Mutations in a minibinder against a histidine kinase domain

The binder covers a largely hydrophobic strip, edged with polar and charged residues, along the two helices of the target, the dimerisation/phosphoacceptor domain of a signal transduction histidine kinase from an Acidobacteriota bacterium. All structures and binding effects here are computed and would need to be confirmed by experiment.

Target sequence: MDFDFREARNSLHQLNNKIAQILAYAELLQMSLTNEKQKERIKLVIAGALESREITAKLMRDMPKVGPTQEA

Starting binder, 90 residues: DEEEEARRRLRRAFRRLARYIDEKLEEEEEEEEGFSEAFSEDDLEKFKDIIRSIADIVRKFMKSGGFFPMIEVTLQVLALAMELFELIKQ

Backbone model:
Amino acid sequence: MDFDFREARNSLHQLNNKIAQILAYAELLQMSLTNEKQKERIKLVIAGALESREITAKLMRDMPKVGPTQEA
Amino acid sequence: DEEEEARRRLRRAFRRLARYIDEKLEEEEEEEEGFSEAFSEDDLEKFKDIIRSIADIVRKFMKSGGFFPMIEVTLQVLALAMELFELIKQ
Repeated sequence: MDFDFREARNSLHQLNNKIAQILAYAELLQMSLTNEKQKERIKLVIAGALESREITAKLMRDMPKVGPTQEA
Repeated sequence: DEEEEARRRLRRAFRRLARYIDEKLEEEEEEEEGFSEAFSEDDLEKFKDIIRSIADIVRKFMKSGGFFPMIEVTLQVLALAMELFELIKQ
């Protein structure tokens, strides 16, 4: 059974959307935090989310475009 | 073979993690929230759905035999979402 690159690309796109939502929530929370330990933790979440976004983008760029082009 | 065994181990580990996530999200529903006023109940429910969606993506990659890097980055995002969830609760 062949791997479906189009479905995987769609799932990576969905993951990228979830990363964007995590960043939005993290930035909103960061604005309200006053505890120094919590501030450090949220910075790590934001940094990790940005890194994950880059990894996901690389995977989408490097994914083979072998399957058929877009069909309705 | 070794790859097939590795995938089985990963599936079992993820099932335990998925059960833990479900318990954590359900536990929060039973407690009345004392979290940041920047977040409404609607925002909390949306965030729980984000976590569940990421877990579903992991399941899809595991079932389809996806590349380990796709599974790895998705698990990384899931861990970040859970950490953020814990911070929102404080």

The binder meets this strip with its second and third helices and nearby loops. Each variant is made from and compared with the reference, the best design up to that point, which is initially the starting binder. Mutations are always in the binder.

Variant 1. S53F/A81V/L84F has a negative predicted effect. Phe53 adds the target's Gln14 to the serine's contact with Lys18, and Val81 still meets the target's Ile22. Phe84 keeps Leu84's contacts with the target's Tyr25 and Ala26 but trades Ile22 for Leu29 and Ile42. Contacts along helix 2 also shift, suggesting that the added bulk disturbs the fit, though no single mutation can be blamed.

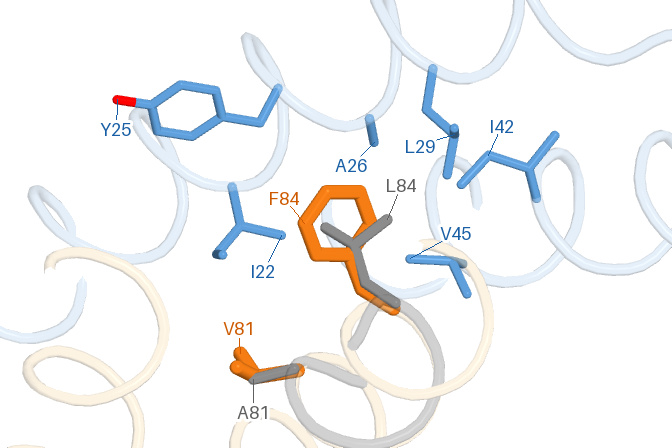
L84F and A81V near the target's Ile22, Tyr25, Ala26, Leu29 and Ile42, with old side chains gray, new ones orange and target residues blue. Each close-up shows one of several predicted models, with close polar atoms joined by dashes; only those that persist from model to model count as bonds in the text.

Variant 2. For A38P/M70I/V73N, the predicted effect is neutral. Loop residue Pro38 rests against the target's Ser32. In helix 3, Ile70 touches the target's Leu59 in place of the methionine's partners Phe3, Leu12 and Met63. Asn73 retains the valine's packing and hydrogen-bonds to the target's Ser52 and Thr56, while the binder's Gln76 loses its bond to Ser52. Gains and losses may cancel.

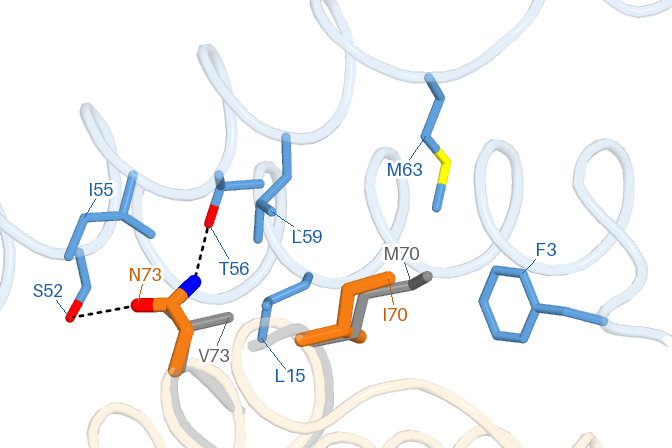
V73N and M70I among the target's Phe3, Ser52, Ile55, Thr56, Leu59 and Met63.

Variant 3. D43G leaves predicted binding essentially unchanged. Asp43 in helix 2 lies against the target's Tyr25, whereas glycine hydrogen-bonds to that residue through its backbone. The acidic side chain appears dispensable.

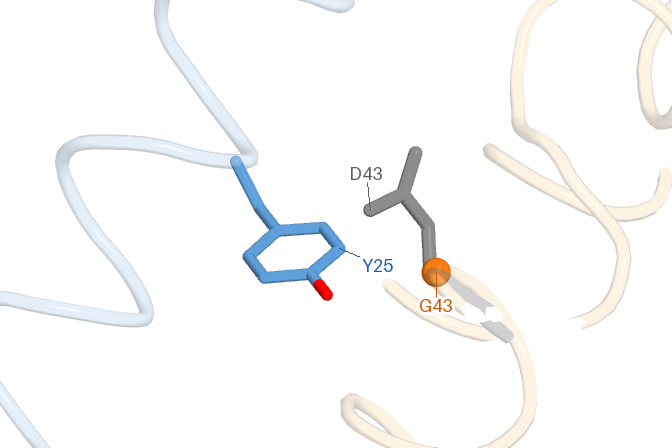
D43G beside the target's Tyr25.

Variant 4. The predicted effect of L84K is strongly negative. Leu84 in helix 3 nestles among the target's Ile22, Tyr25 and Ala26, and with lysine there the complex cannot be modelled reliably. The likely cause is the cost of burying a charge in a hydrophobic site.

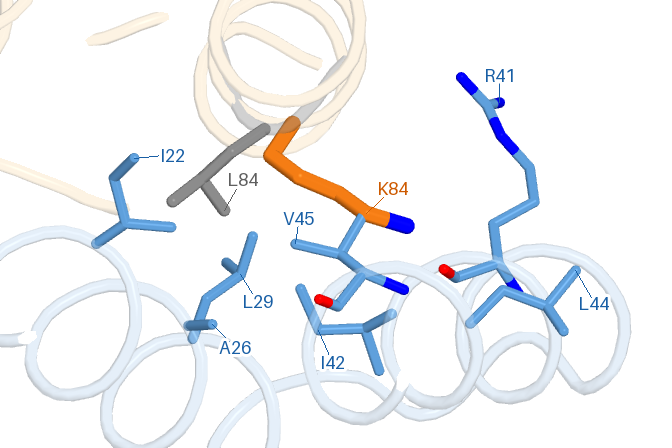
L84K, laid onto the reference's pose, near the target's Ile22, Ala26, Leu29, Ile42 and Val45.

Variant 5. A81R has a large negative predicted effect. Ala81, one turn before Leu84, sets its methyl group against the target's Ile22. The arginine variant yields no dependable binding arrangement, probably because a long, charged side chain finds neither room nor a polar partner there.

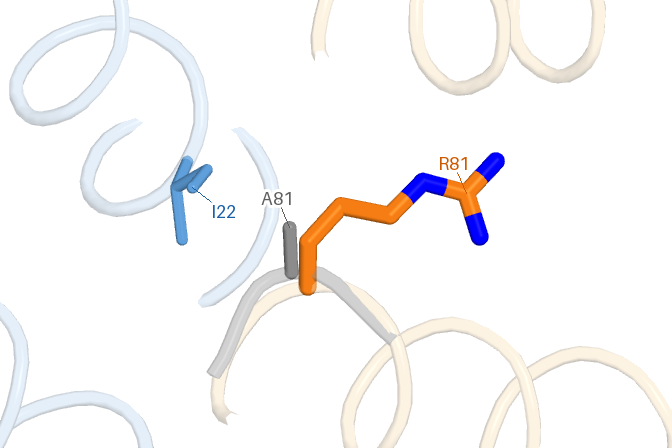
A81R with the target's Ile22.

Variant 6. With A38R, the predicted effect is negligible. Ala38 only grazes the target's Leu28, and arginine merely brushes Leu29, Ser32 and Leu33, while the binder's neighbouring Phe39 loses contact with Leu28. This loop position seems peripheral enough to accommodate a charge.

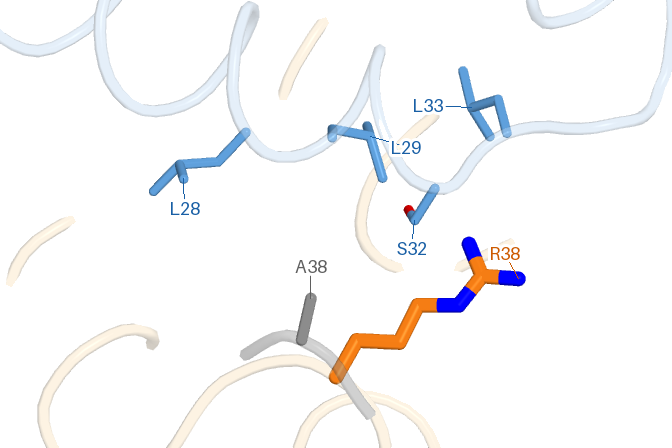
A38R near the target's Leu28, Leu29, Ser32 and Leu33.

Variant 7. D56E/Q76N/L80N is neutral in its predicted effect. Neither acid at position 56 engages the target steadily. The shorter Asn76 gives up the glutamine's hydrogen bond to the target's Ser52. Leu80 lies over the target's Val45, Gly48 and Ala49; Asn80 keeps Gly48 and hydrogen-bonds to the backbone of Val45, which may compensate for the lost hydrophobic contact.

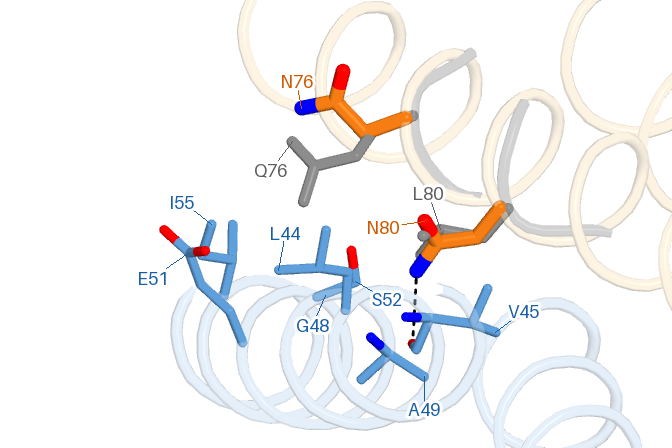
L80N and Q76N facing the target's Val45, Gly48, Ala49 and Ser52.

Variant 8. I50F/L80I/E86P produces a strongly negative predicted effect. Phe50 keeps the target's Lys18 and Gln21 but exchanges Tyr25 for Ile22, and Ile80 loses the target's Ala49. The binder's Phe39 also parts from Tyr25 and Leu28, and new hydrogen bonds from helix 2 to the target's Lys18 and Gln14 do not make up the deficit. Position 86 hardly reaches the target before or after, but proline lacks a backbone NH and may distort helix 3. These possible causes cannot be separated.

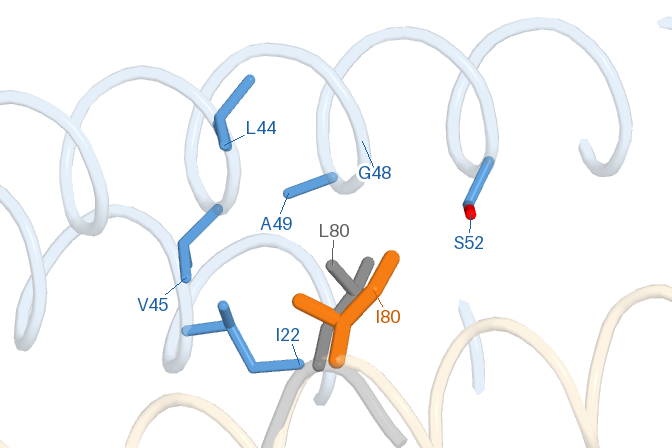
L80I over the target's Val45, Gly48 and Ala49.

Variant 9. F67P has a positive predicted effect. In the loop between helices 2 and 3, Phe67 contacts the target's Phe5, whereas proline sits against Phe3. The exchange alone does not explain the gain, but proline restricts the backbone and may hold the loop in a shape suited to the target's aromatic N-terminal end. This variant becomes the reference.

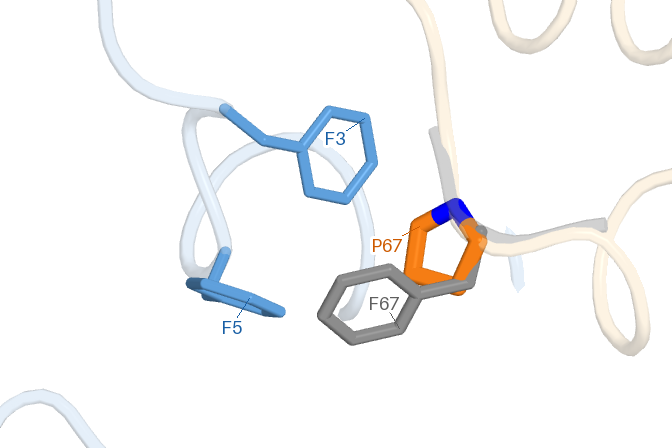
F67P beside the target's Phe3 and Phe5.

Variant 10. The predicted effect of K46A/G66A/M70F is positive. Position 46 only skims the target's Tyr25 as either residue. Ala66 turns the glycine's marginal contact with the target's Phe3 into steady packing. Phe70 keeps the methionine's current contacts with the target's Ala8, Leu12 and Met63 and swaps Phe3 for Phe5, which the binder's Pro67 now also touches. A better-filled hydrophobic cluster is a plausible explanation, although no mutation is isolated. All three join F67P in the new reference.

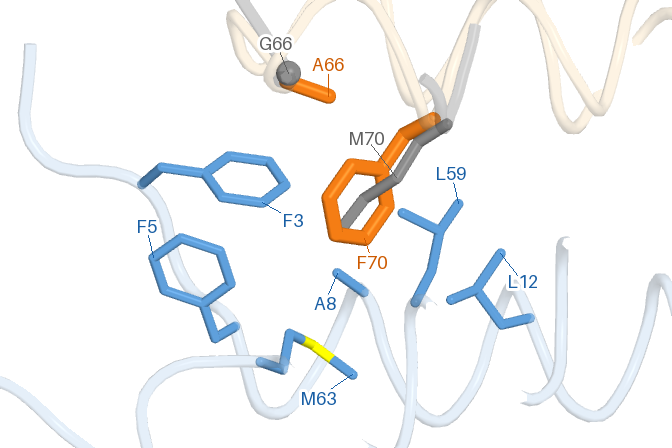
M70F and G66A among the target's Phe3, Phe5, Ala8, Leu12 and Met63.

Variant 11. For S36L, the predicted effect is negative. In the reference, loop residue Ser36 hydrogen-bonds to the target's Ser32. Leucine cannot make this bond and leans on the target's Leu29 instead, apparently an inadequate substitute at this edge of the interface.

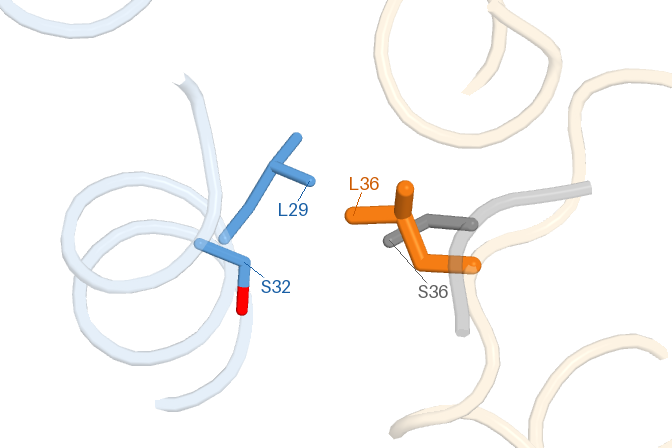
S36L near the target's Leu29 and Ser32.

Variant 12. A38P/S53T/E86Q gives a negative predicted effect. Pro38 firms up the alanine's faint contact with the target's Ser32, and Thr53 reaches the target's Gln14 as well as Lys18. Position 86 has no lasting target contact as either residue. The binder's Asp43 and Ile54 gain packing against the target's Tyr25 and Leu15, respectively, so the contacts offer no clear reason for the decline.

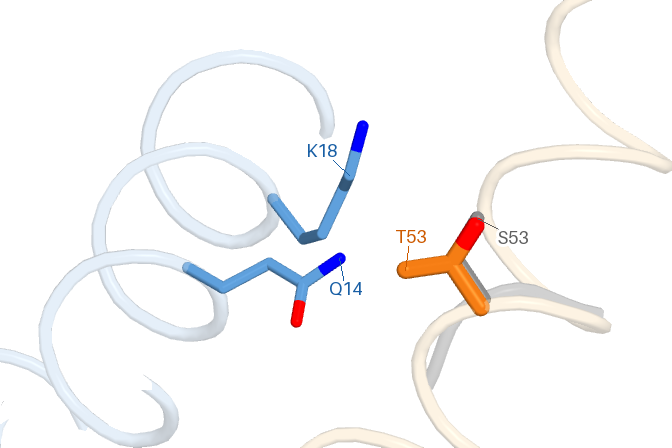
S53T with the target's Gln14 and Lys18.

Variant 13. A38G/F39L/F61L makes no appreciable difference to predicted binding. Gly38 drops the alanine's light contacts. Leu39 covers the target's Tyr25, Leu28 and Leu29 just as phenylalanine does, and Leu61 in helix 2 keeps the target's Ala8 and Ser11 while losing Leu12. Hydrophobic character seems to matter more than an aromatic ring at these two positions.

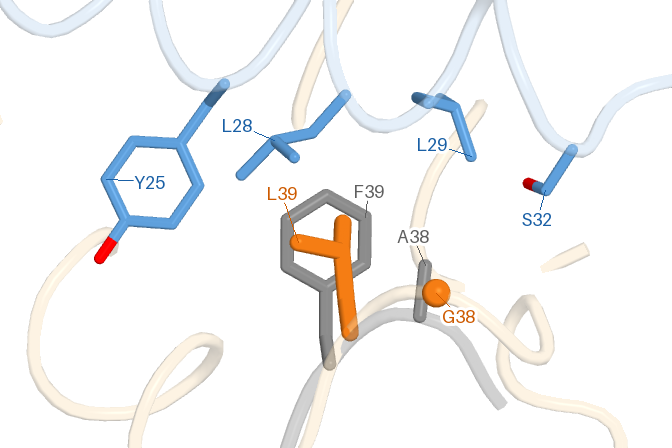
F39L and A38G near the target's Tyr25, Leu28, Leu29 and Ser32.

Variant 14. On its own, S53T has a negative predicted effect. Both residues lie against the target's Lys18, but the surroundings change: the binder's Ile50 and Ile54 pick up the target's Ile22 and Leu15, and Asp43 exchanges a backbone hydrogen bond to Tyr25 for packing. This mutation could account for variant 12. Together with variant 1, it suggests that side chains larger than serine here nudge helix 2 into a less favourable position.

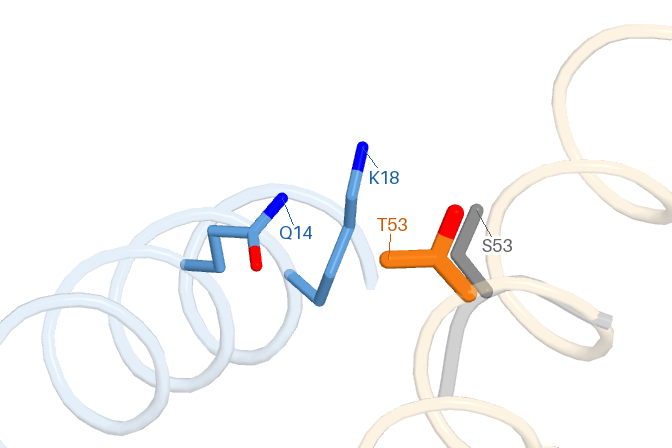
S53T against the target's Lys18, with Gln14 nearby.

Variant 15. The predicted effect of I57Y is neutral. Tyrosine preserves the isoleucine's contacts with the target's Gln14 and Leu15 and extends to Lys18, while the binder's Ile54 gains Leu15. This part of helix 2 appears to have room for a ring without profiting from it.

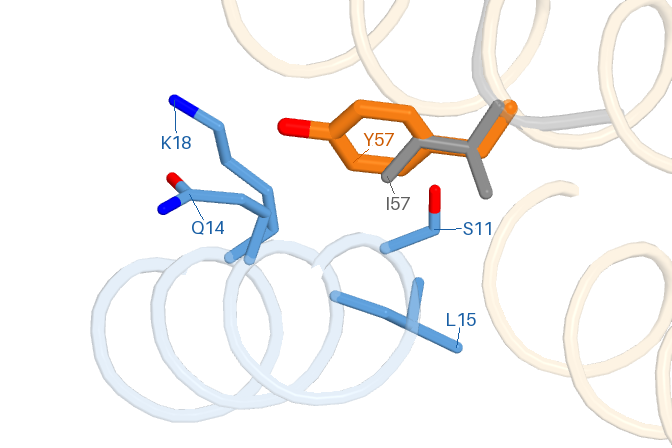
I57Y beside the target's Gln14, Leu15 and Lys18.

Variant 16. Q76T has no discernible predicted effect. Threonine scarcely reaches the target's Ser52, to which glutamine hydrogen-bonds, and the binder's Pro67 loses contact with the target's Phe5. As variants 2 and 7 also suggest, the Ser52 bond contributes little, perhaps because water can replace it.

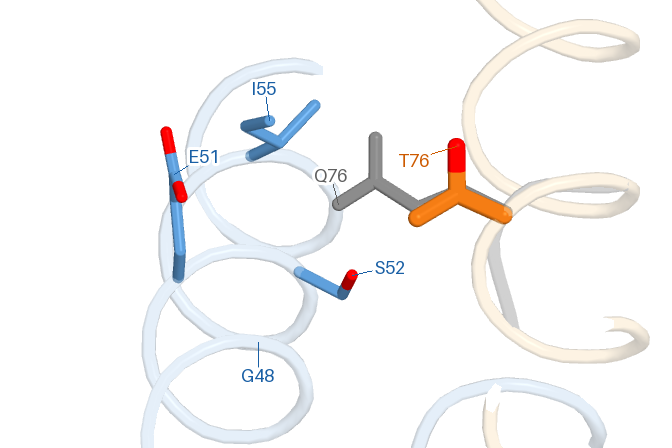
Q76T near the target's Ser52 and Ile55.

Variant 17. With I50V, the predicted effect is neutral. The shorter side chain retains the target's Lys18 and Gln21 but no longer reaches Tyr25, while the binder's Phe47 gains the target's Ile22. That neighbouring contact may offset the missing methylene group.

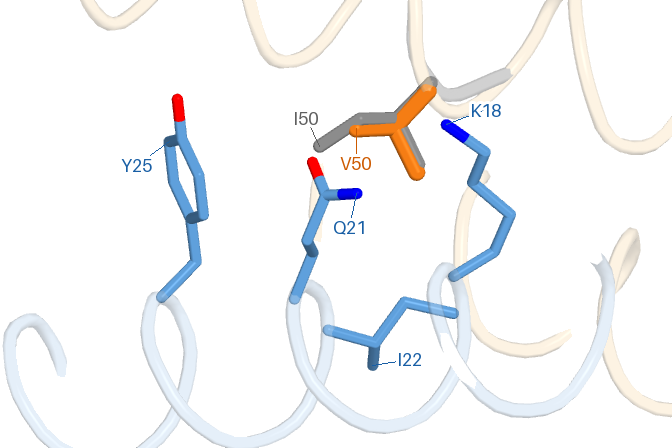
I50V among the target's Lys18, Gln21, Ile22 and Tyr25.

Variant 18. S64A/P69E/M82L has a negative predicted effect. Ala64 touches the target's Phe3 as serine does, and neither residue at position 82 meets the target consistently. Glu69 presses on the target's Leu59, which Pro69 only grazes. The binder's Phe70 gains Leu59 and Asp43 packs against the target's Tyr25, but Pro67 loses Phe5. Replacing a rigid proline at the start of helix 3 with a charge beside a leucine may be costly, though the mutations are not tested separately.

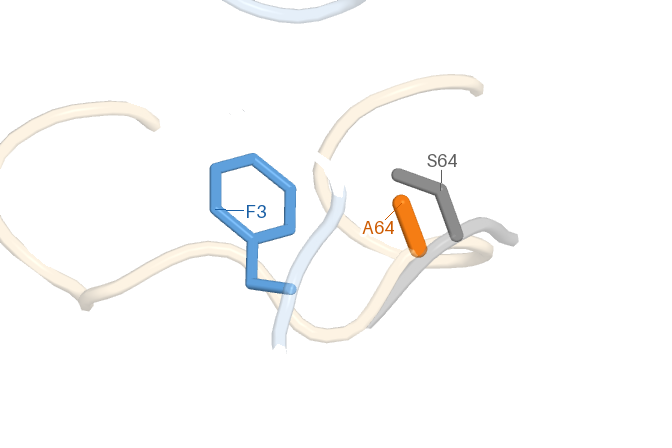
S64A beside the target's Phe3.

The best design overall is variant 10, which carries K46A/G66A/F67P/M70F. Its interface is modelled with confidence, and its predicted binding is far better than that of the starting binder.

Final binder: DEEEEARRRLRRAFRRLARYIDEKLEEEEEEEEGFSEAFSEDDLEAFKDIIRSIADIVRKFMKSGAPFPFIEVTLQVLALAMELFELIKQ

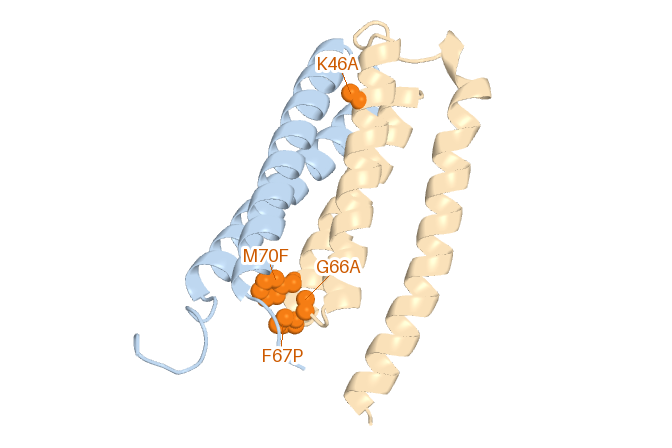
The final complex, with the target pale blue, the binder pale orange and side chains that differ from the start shown as orange spheres.

The predictions favour a continuous hydrophobic face against this target. At its centre, the binder's Ala81 and Leu84 meet the target's Ile22, with Leu84 also covering Tyr25 and Ala26; these positions appear to need a small and a medium-sized nonpolar side chain, respectively. Val73, Val77, Leu80 and Leu87 extend that face along binder helix 3. Binder positions 39, 50, 57 and 61 supply further packing and accept other largely hydrophobic residues.

At the ends of the interface, the predictions favour the binder's Pro67, together with the combination containing Ala66 and Phe70, against the target's Phe3, Phe5, Ala8, Leu12 and Met63, and the binder's Ser36 as a hydrogen-bond partner for the target's Ser32. Serine is also preferred at binder position 53, facing the target's Lys18. Binder positions 38, 43 and 76 are permissive, and asparagine is tolerated at 73 and 80 in variants where it finds a hydrogen bond. The predictions argue against long, charged side chains at 81 or 84, added bulk at 53 and leucine at 36, and less certainly against introducing proline at 86 or removing it from 69.